# Mutations in a minibinder against a NUDIX hydrolase

The target is a NUDIX hydrolase from an Oscillospiraceae bacterium.

Target sequence: MPFYEQKTAGKKVFSGKVFDVHVDEVVQSDGRNTVREVVEHCGGVCIAAVDDEENIYFVKQYRYAAGKELLELPAGKLGKGEQPEAAALRELKEETGVVSSNIYFLGKFLPTPGYSSEIIYLYYAKIASVGEQSLDEGELLACEKMNINDAVRMAVNGKIEDGKTIALLLMVDGLRKMRQKDEK

Starting minibinder sequence: SVIDYVPPEKHGLFLEFMEKFEPAMAKAEAEYERTGNKEALNAFKQEEWNKFRALFPDQFRFMLLFLER

Structure prediction before any mutation:
């Protein structure tokens, strides 16, 4: 028998630029009542963009909520009505100047499902060309690239703290290693 | 092997896809070698990704192993 919870009452208690917060009363599948505090978020994308020399593009930016600068794969929020693939191509170009030749959806990442509706759509991209960054007004970030094996080692050694970046790097590395085992 | 991740009831479909894909990929690569037209090769790869994903919505990630070898 599947687990579920059904909303019986609810209230939006905060409406912000980035997210809303709801406090909902729910009934659980066993009949018990409880309260759920939910952050409603439109979602985003994260892109592993790799060139023919096995370099992967990163950005560095200050993350106010974490109180420090983080090293991350390029990422951004979905615009209203924007499809995840279109958002991935747009954010990659804006943050790094990369124009992709191919883009491949790899799956969903739920960063904090315990209280947030946020879904991050993960992409792998091959690079066609590199132009100039086109950052949004007020956005400050630096772009850099590194060998993907070095990036994976950083993730394994705890030098990358961003969850979507760790997940996507290790997913890509796992797929690459399966290719090596499957020999032509 | 990738087929080990495909449900047994879909093995026939997977083998049929690969039977058509392998010659098409070889042809696309040979055209690239002759013409230098990387855009055509990339377009072929994107189309084959889309086809595989539609047929194998639970295994689609593995198509990268065949496209980026």
């Amino acid at each position: 028998m599947p687990f579920y919870e059904q909303k019986t009452a609810g209230k939006k208690v905060f409406s912000g630029k980035v997210f809303d917060v709801h406090v909902d009363e729910v009934v659980q599948s066993d009949g018990r009542n409880t309260v759920r505090e939910v952050v409603e978020h439109c979602g985003g994308v994260c892109i592993a963009a790799v060139d023919d020399e096995e370099n992967i593009y990163f950005v560095k930016q200050y993350r106010y909520a974490a109180g420090k600068e983080l090293l991350e794969l390029p990422a951004g929020k979905l615009g209203k009505g924007e499809q995840p693939e279109a958002a991935a191509l747009r954010e990659l170009k804006e943050e790094t100047g990369v124009v992709s030749s191919n883009i491949y959806f790899l799956g969903k990442f739920l960063p904090t499902p315990g209280y947030s509706s946020e879904i991050i759509y993960l992409y792998y991209a091959k690079i066609a060309s590199v132009g100039e960054q086109s950052l949004d007004e007020g956005e400050l970030l630096a772009c850099e690239k590194m060998n993907i094996n070095d990036a994976v080692r950083m993730a394994v050694n705890g030098k990358i703290e961003d969850g979507k970046t760790i997940a996507l790097l290790l997913m890509v590395d796992g797929l690459r290693k399966m290719r090596q085992k499957d020999e032509k | 092997s990738v087929i080990d991740y495909v449900p047994p009831e879909k093995h026939g479909l997977f083998l049929e896809f690969m039977e058509k894909f392998e010659p098409a990929m070889a042809k696309a690569e040979a055209e690239y070698e002759r013409t230098g037209n990387k855009e055509a090769l990339n377009a072929f790869k994107q189309e084959e990704w889309n086809k595989f994903r539609a047929l194998f919505p639970d295994q689609f990630r593995f198509m990268l192993l065949f496209l980026e070898r």

All structures and binding outcomes described here are computed predictions, and none comes from a measurement.

1. The K38Y design is predicted to bind far more weakly than its parent, the starting sequence. K38, in the binder's second helix, forms a salt bridge with D52 in a loop of the target, whereas tyrosine finds no lasting partner. Further along the helix, binder N42 loses its packing against target S101, and binder Q46 its hydrogen bond to target N102. A neutral ring cannot supply the charge that complements an aspartate, and losing that pair probably loosens this end of the helix. K38 stays.

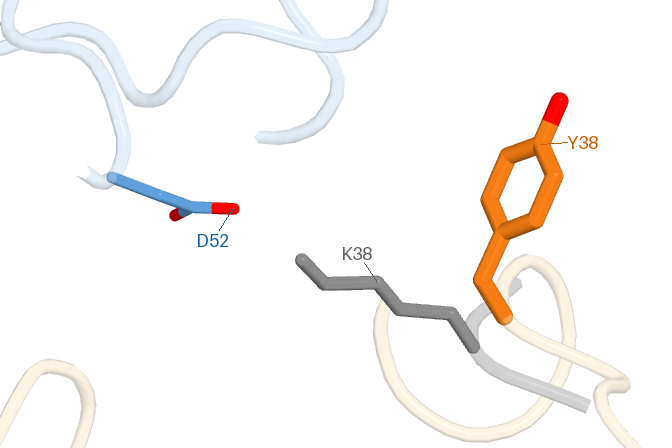
The K38Y site beside target D52, with the old side chain in gray, the new one in orange and target residues in blue. The close-ups each come from a single predicted structure, whose polar contacts are dashed; only those that persist from model to model count as bonds in the text.

2. With F60K, predicted binding is much worse. In the parent, this phenylalanine of the third helix lies against F105 and L106 on a target strand. Lysine still reaches F105 but no longer L106, and a new backbone hydrogen bond from binder V2 to target D182 does not compensate. The cause could be the lost packing, or the arrival of a positive charge beside nonpolar target residues and the binder's own R61. This design alone cannot separate the two, and it is set aside.

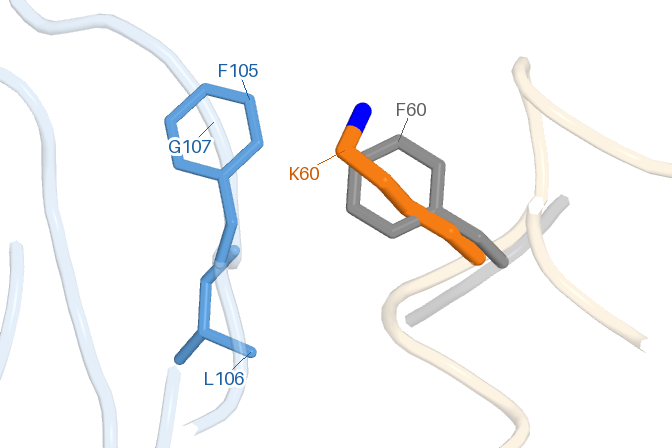
The F60K site with target F105, L106 and G107.

3. Q46K+L65V leaves predicted binding about the same. In the second helix, lysine keeps the hydrogen bond that Q46 makes to the backbone of target I103, and trades the one to target N102 for a salt bridge with target E85. In the third helix, the shorter valine still touches target M178 and R179 but falls short of L175. Binder R61 also loses touch with L175, and other small contacts shift. A gain at one site may offset a loss at the other, or both mutations may be nearly neutral. The parent is unchanged.

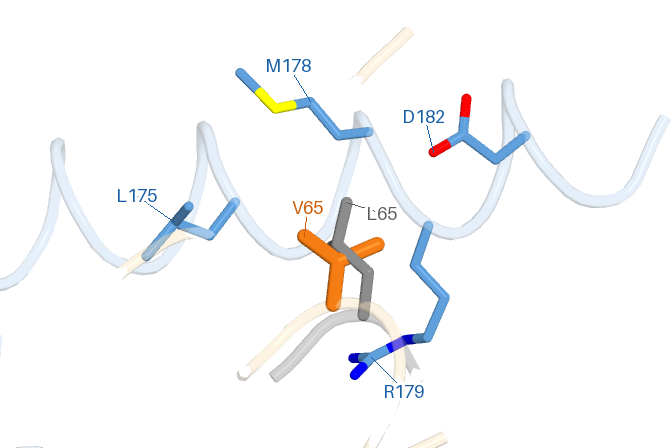
The L65V site with target L175, M178, R179 and D182.

4. F60Q is predicted to strengthen binding, and this design becomes the parent. Glutamine keeps the contact with target F105 and gives up L106, just as lysine does in design 2. Lost packing on L106 is therefore unlikely to explain that earlier result, and the lysine's charge is the better suspect. A neutral amide can plausibly sit beside the polar backbone of a strand at less cost. Elsewhere, binder R53 leaves target F105 for a salt bridge with target E85, and binder E68 adds packing against target Y104. Either shift may contribute to the gain.

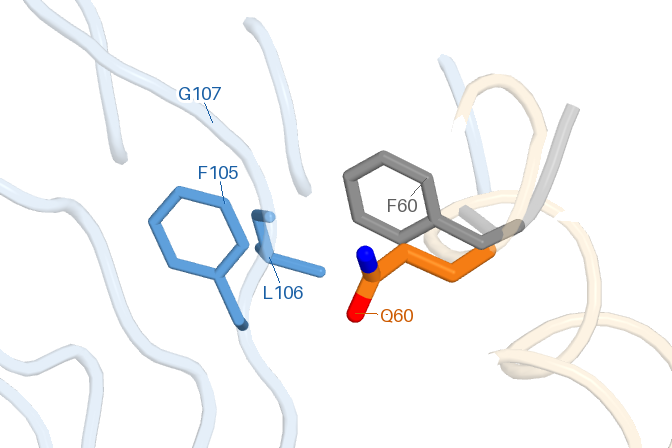
The F60Q site with target F105, L106 and G107.

5. R61L scores below the parent in predicted binding. From the third helix, R61 hydrogen-bonds to the backbone of target L106 and rests against both L106 and L175, linking a target strand to a target helix. Leucine retains only L175. The binder's neighboring Q60 and F62 also lose their contacts with target F105 and L175, respectively, and binder R53 moves from E85 back to F105. Arginine seems suited to this site because it combines a long aliphatic stem with a hydrogen-bonding tip, so it is retained.

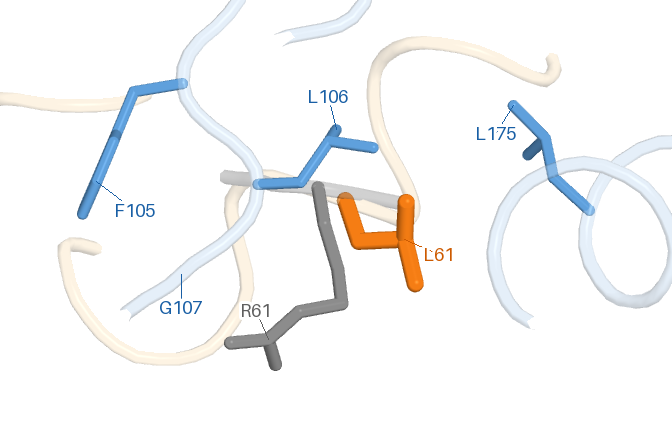
The R61L site with target F105, L106, G107 and L175.

6. The double mutation Q46E+F62E is predicted to weaken binding severely. The model cannot place this binder reliably, so only the parent's contacts offer clues. There, Q46 hydrogen-bonds to target N102 and the backbone of I103, while F62, in the third helix, covers target L175 and M178. Glutamate lacks the hydrogen-bond donor of glutamine, and at position 62 it would press a charge against a hydrophobic patch. Either mutation could be responsible, and neither is kept.

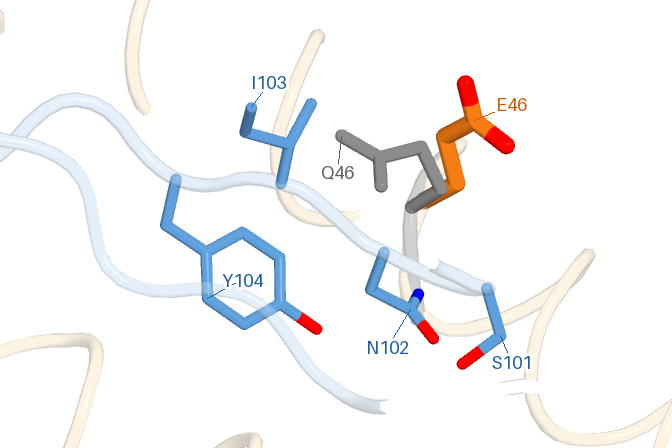
The Q46E site, with the variant laid onto the parent's pose, beside target S101, N102, I103 and Y104.

7. Binding is predicted to be worse with K45V. Both lysine and valine at this position in the second helix only graze target N102 and Y104, so direct contacts do not explain the result. The visible change is at binder E68, which loses its hydrogen bond and packing with Y104. Valine branches close to the backbone and favors helices less than lysine does, so it may disturb the binder's local geometry. The parent keeps its lysine.

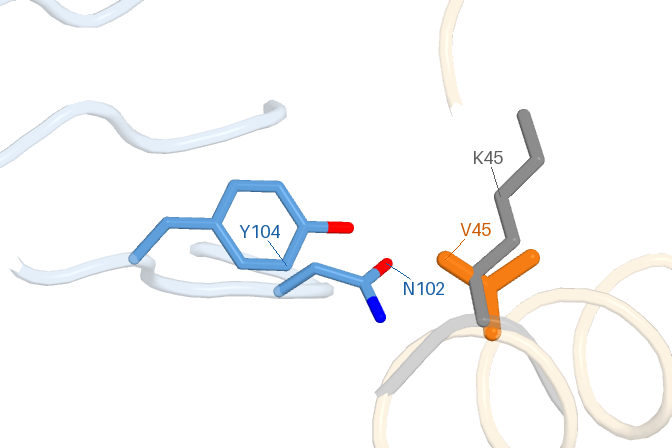
The K45V site with target N102 and Y104.

8. Y5G is predicted to bind much more weakly than the parent and goes no further. Y5 lies in a loop near the binder's N-terminus and leans on M178 in a target helix. Glycine has no side chain to fill that space and makes no persistent contact. Binder Q60 also lets go of target F105, and binder E68 of target Y104. These wider losses suggest that the tyrosine steadies the binder's arrangement as well as covering the methionine, a role that flexible glycine would fill poorly.

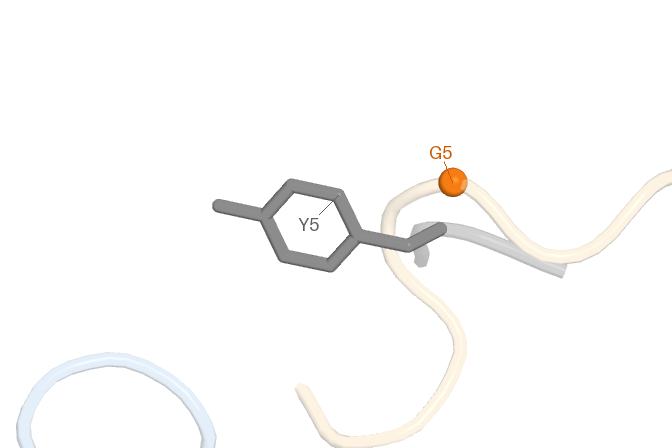
The Y5G site, with the old binder laid onto the new pose and no target residue close enough to be drawn.

9. Predicted binding weakens with E68S. In the parent, E68 reaches from the binder's C-terminal loop to form a salt bridge with target K126 and a hydrogen bond with target Y104, touching both side chains, while its backbone bonds to target R179. Serine merely brushes R179, although the backbone of binder L65 picks up a hydrogen bond to that residue. Serine is polar, but it apparently lacks the reach and charge needed to engage the target's strands from here. It is not adopted.

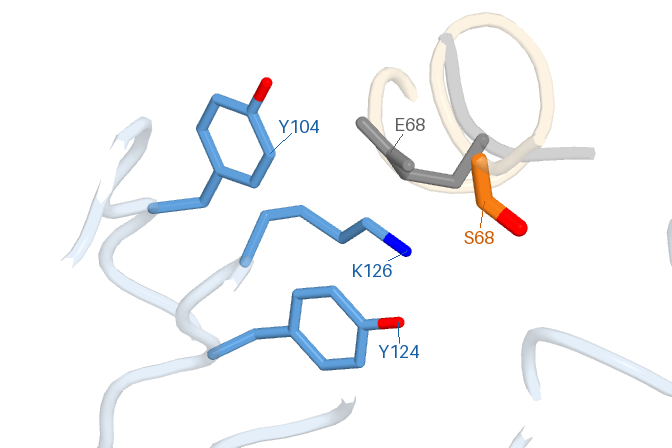
The E68S site with target Y104, Y124 and K126.

10. For N42E+W49Y, predicted binding is essentially level with the parent, which stays in place. Both positions lie in the second helix. Glutamate preserves the hydrogen bond and packing of N42 with target S101 and the backbone hydrogen bond to N102, losing only the packing on N102. Tyrosine rests on target Y104 as W49 does, but exchanges packing on F105 for a hydrogen bond to its backbone. The salt bridge from binder E68 to target K126 disappears. These conservative replacements seem tolerable together, though opposing effects could be hidden.

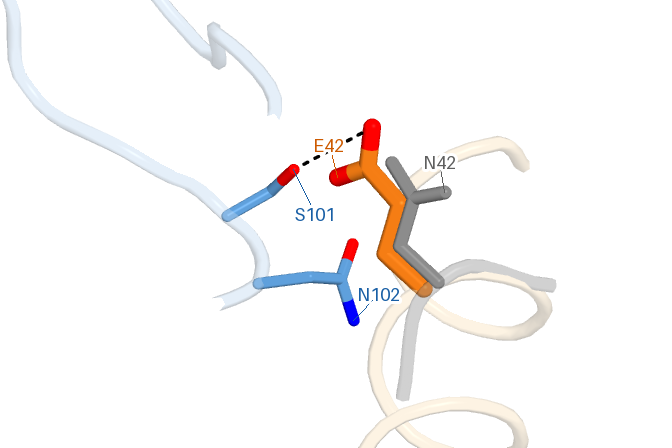
The N42E site with target S101 and N102.

11. The E68L design is predicted to bind worse and is dropped. Leucine settles against target Y124 but gives up the glutamate's interactions with target Y104, K126 and R179. Taken with design 9, this suggests that neither a small polar group nor hydrophobic bulk can replace the carboxylate. Since design 10 holds level without the K126 salt bridge, the value of E68 probably lies in its interactions taken together.

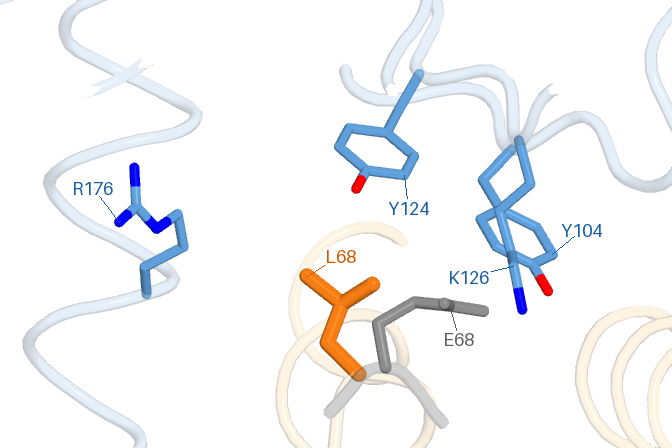
The E68L site with target Y104, Y124, K126 and R176.

12. R61E+F62N scores far below the parent in predicted binding, and no dependable arrangement of the complex emerges. Glutamate reverses the charge of R61 and cannot donate a hydrogen bond to the backbone of target L106. Asparagine replaces the ring that covers target L175 and M178 with a small polar group. Design 5 shows that position 61 is sensitive alone, and design 6 also loses F62 with a severe result, but the cost here cannot be divided between the mutations. Both parent residues remain.

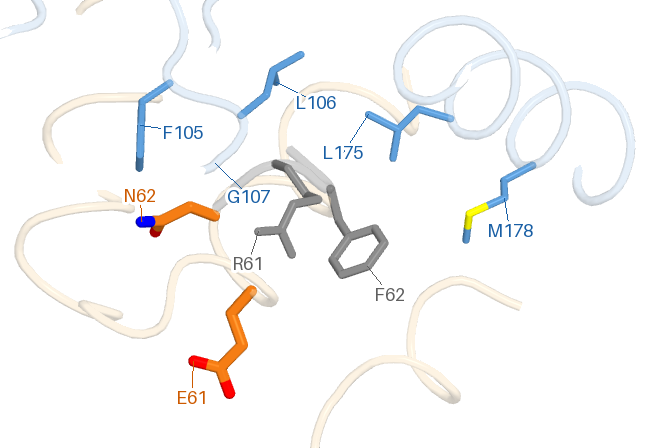
The R61E+F62N sites, with the variant laid onto the parent's pose, beside target F105, L106, G107, L175 and M178.

13. The W49F design is predicted to bind more tightly and takes over as parent. Phenylalanine lies against the same target residues as tryptophan, Y104 and F105, and the differences appear around it. Binder Q46 now touches Y104, and binder Q60 gains a hydrogen bond to the backbone of target L106. Binder R53 returns to F105, giving up its salt bridge with target E85. The smaller ring may let the binder sit closer to the strand. Tyrosine is also smaller than tryptophan, but its hydroxyl and the accompanying mutation make design 10 an imperfect comparison.

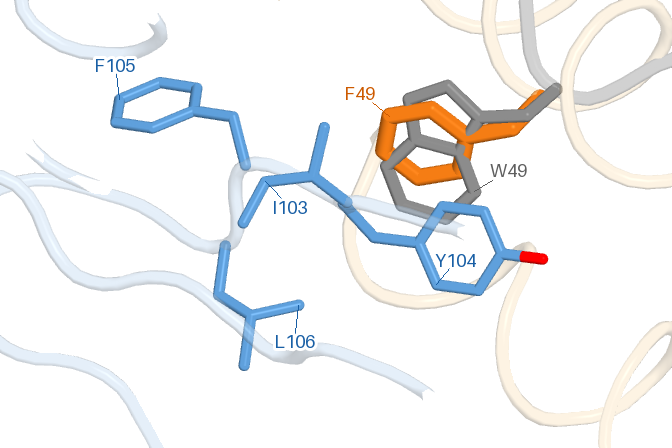
The W49F site with target I103, Y104, F105 and L106.

14. K45P is predicted to weaken binding drastically, leaving the binder without a well-defined placement. K45 has only a glancing contact with target N102 and Y104, so there is little direct interaction to lose. Proline, however, lacks a backbone amide hydrogen and tends to kink a helix, here the one that presents binder N42, Q46 and F49 to the target. As in design 7, the likely cause is the binder's own structure. The mutation is discarded.

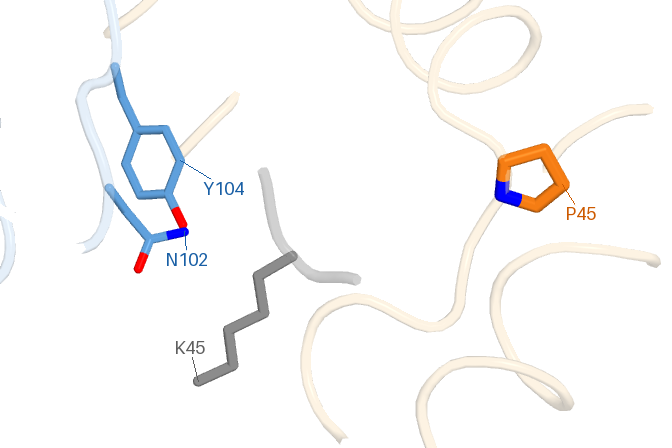
The K45P site, with the variant laid onto the parent's pose, beside target N102 and Y104.

15. With R53Q+L65I, the binder is predicted to bind better, and both mutations are carried forward. Glutamine in the second helix keeps the contact of R53 with target F105 while removing a positive charge. Isoleucine in the third helix keeps the leucine's contacts with target L175, M178 and R179, including the one that valine misses in design 3. Binder Q60 adds a hydrogen bond to the backbone of F105, and binder R69 comes to rest against R179. A subtly better fit is plausible, but neither mutation can be credited alone.

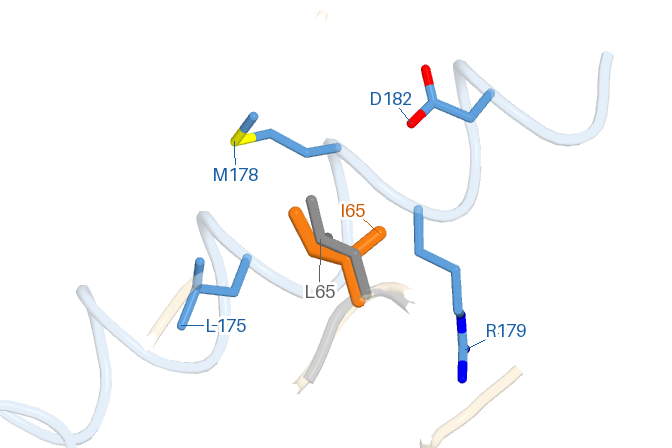
The L65I site with target L175, M178, R179 and D182.

Design 15 is the best overall. It carries W49F+R53Q+F60Q+L65I and is predicted to bind far better than the starting sequence, with a confidently modelled interface.

Final sequence: SVIDYVPPEKHGLFLEFMEKFEPAMAKAEAEYERTGNKEALNAFKQEEFNKFQALFPDQQRFMLIFLER

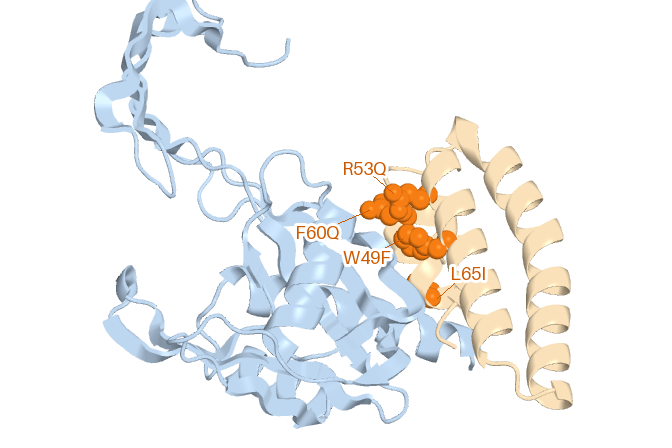
The whole final complex, with the target in pale blue, the binder in pale orange and the side chains that differ from the start as orange spheres.

The predictions favor a binder that combines nonpolar packing with hydrogen bonds to the backbone of the target strand running from N102 to L106. Binder N42 and Q46 provide polar contacts at one end. Phenylalanine at 49 is preferred to tryptophan over target Y104 and F105, with binder L64 and L67 also covering Y104. At the other end, the favored residues are a neutral glutamine at 60 and an arginine at 61, both able to bond to the target's backbone. Glutamine also fits at 53, although it is tested only alongside L65I.

On the target helix bearing L175, M178 and R179, the predictions favor hydrophobic cover from aromatic residues at binder positions 5 and 62 and from isoleucine or leucine at 65. The evidence for F62 comes from its contacts and from double mutations. Around this core, they favor a lysine at 38 facing target D52 and a glutamate at 68 facing target K126. They disfavor removing either charge, putting lysine at 60, replacing R61, stripping the ring from position 5 or 62, and placing valine or proline at 45, where a residue that supports the helix appears to matter despite hardly meeting the target.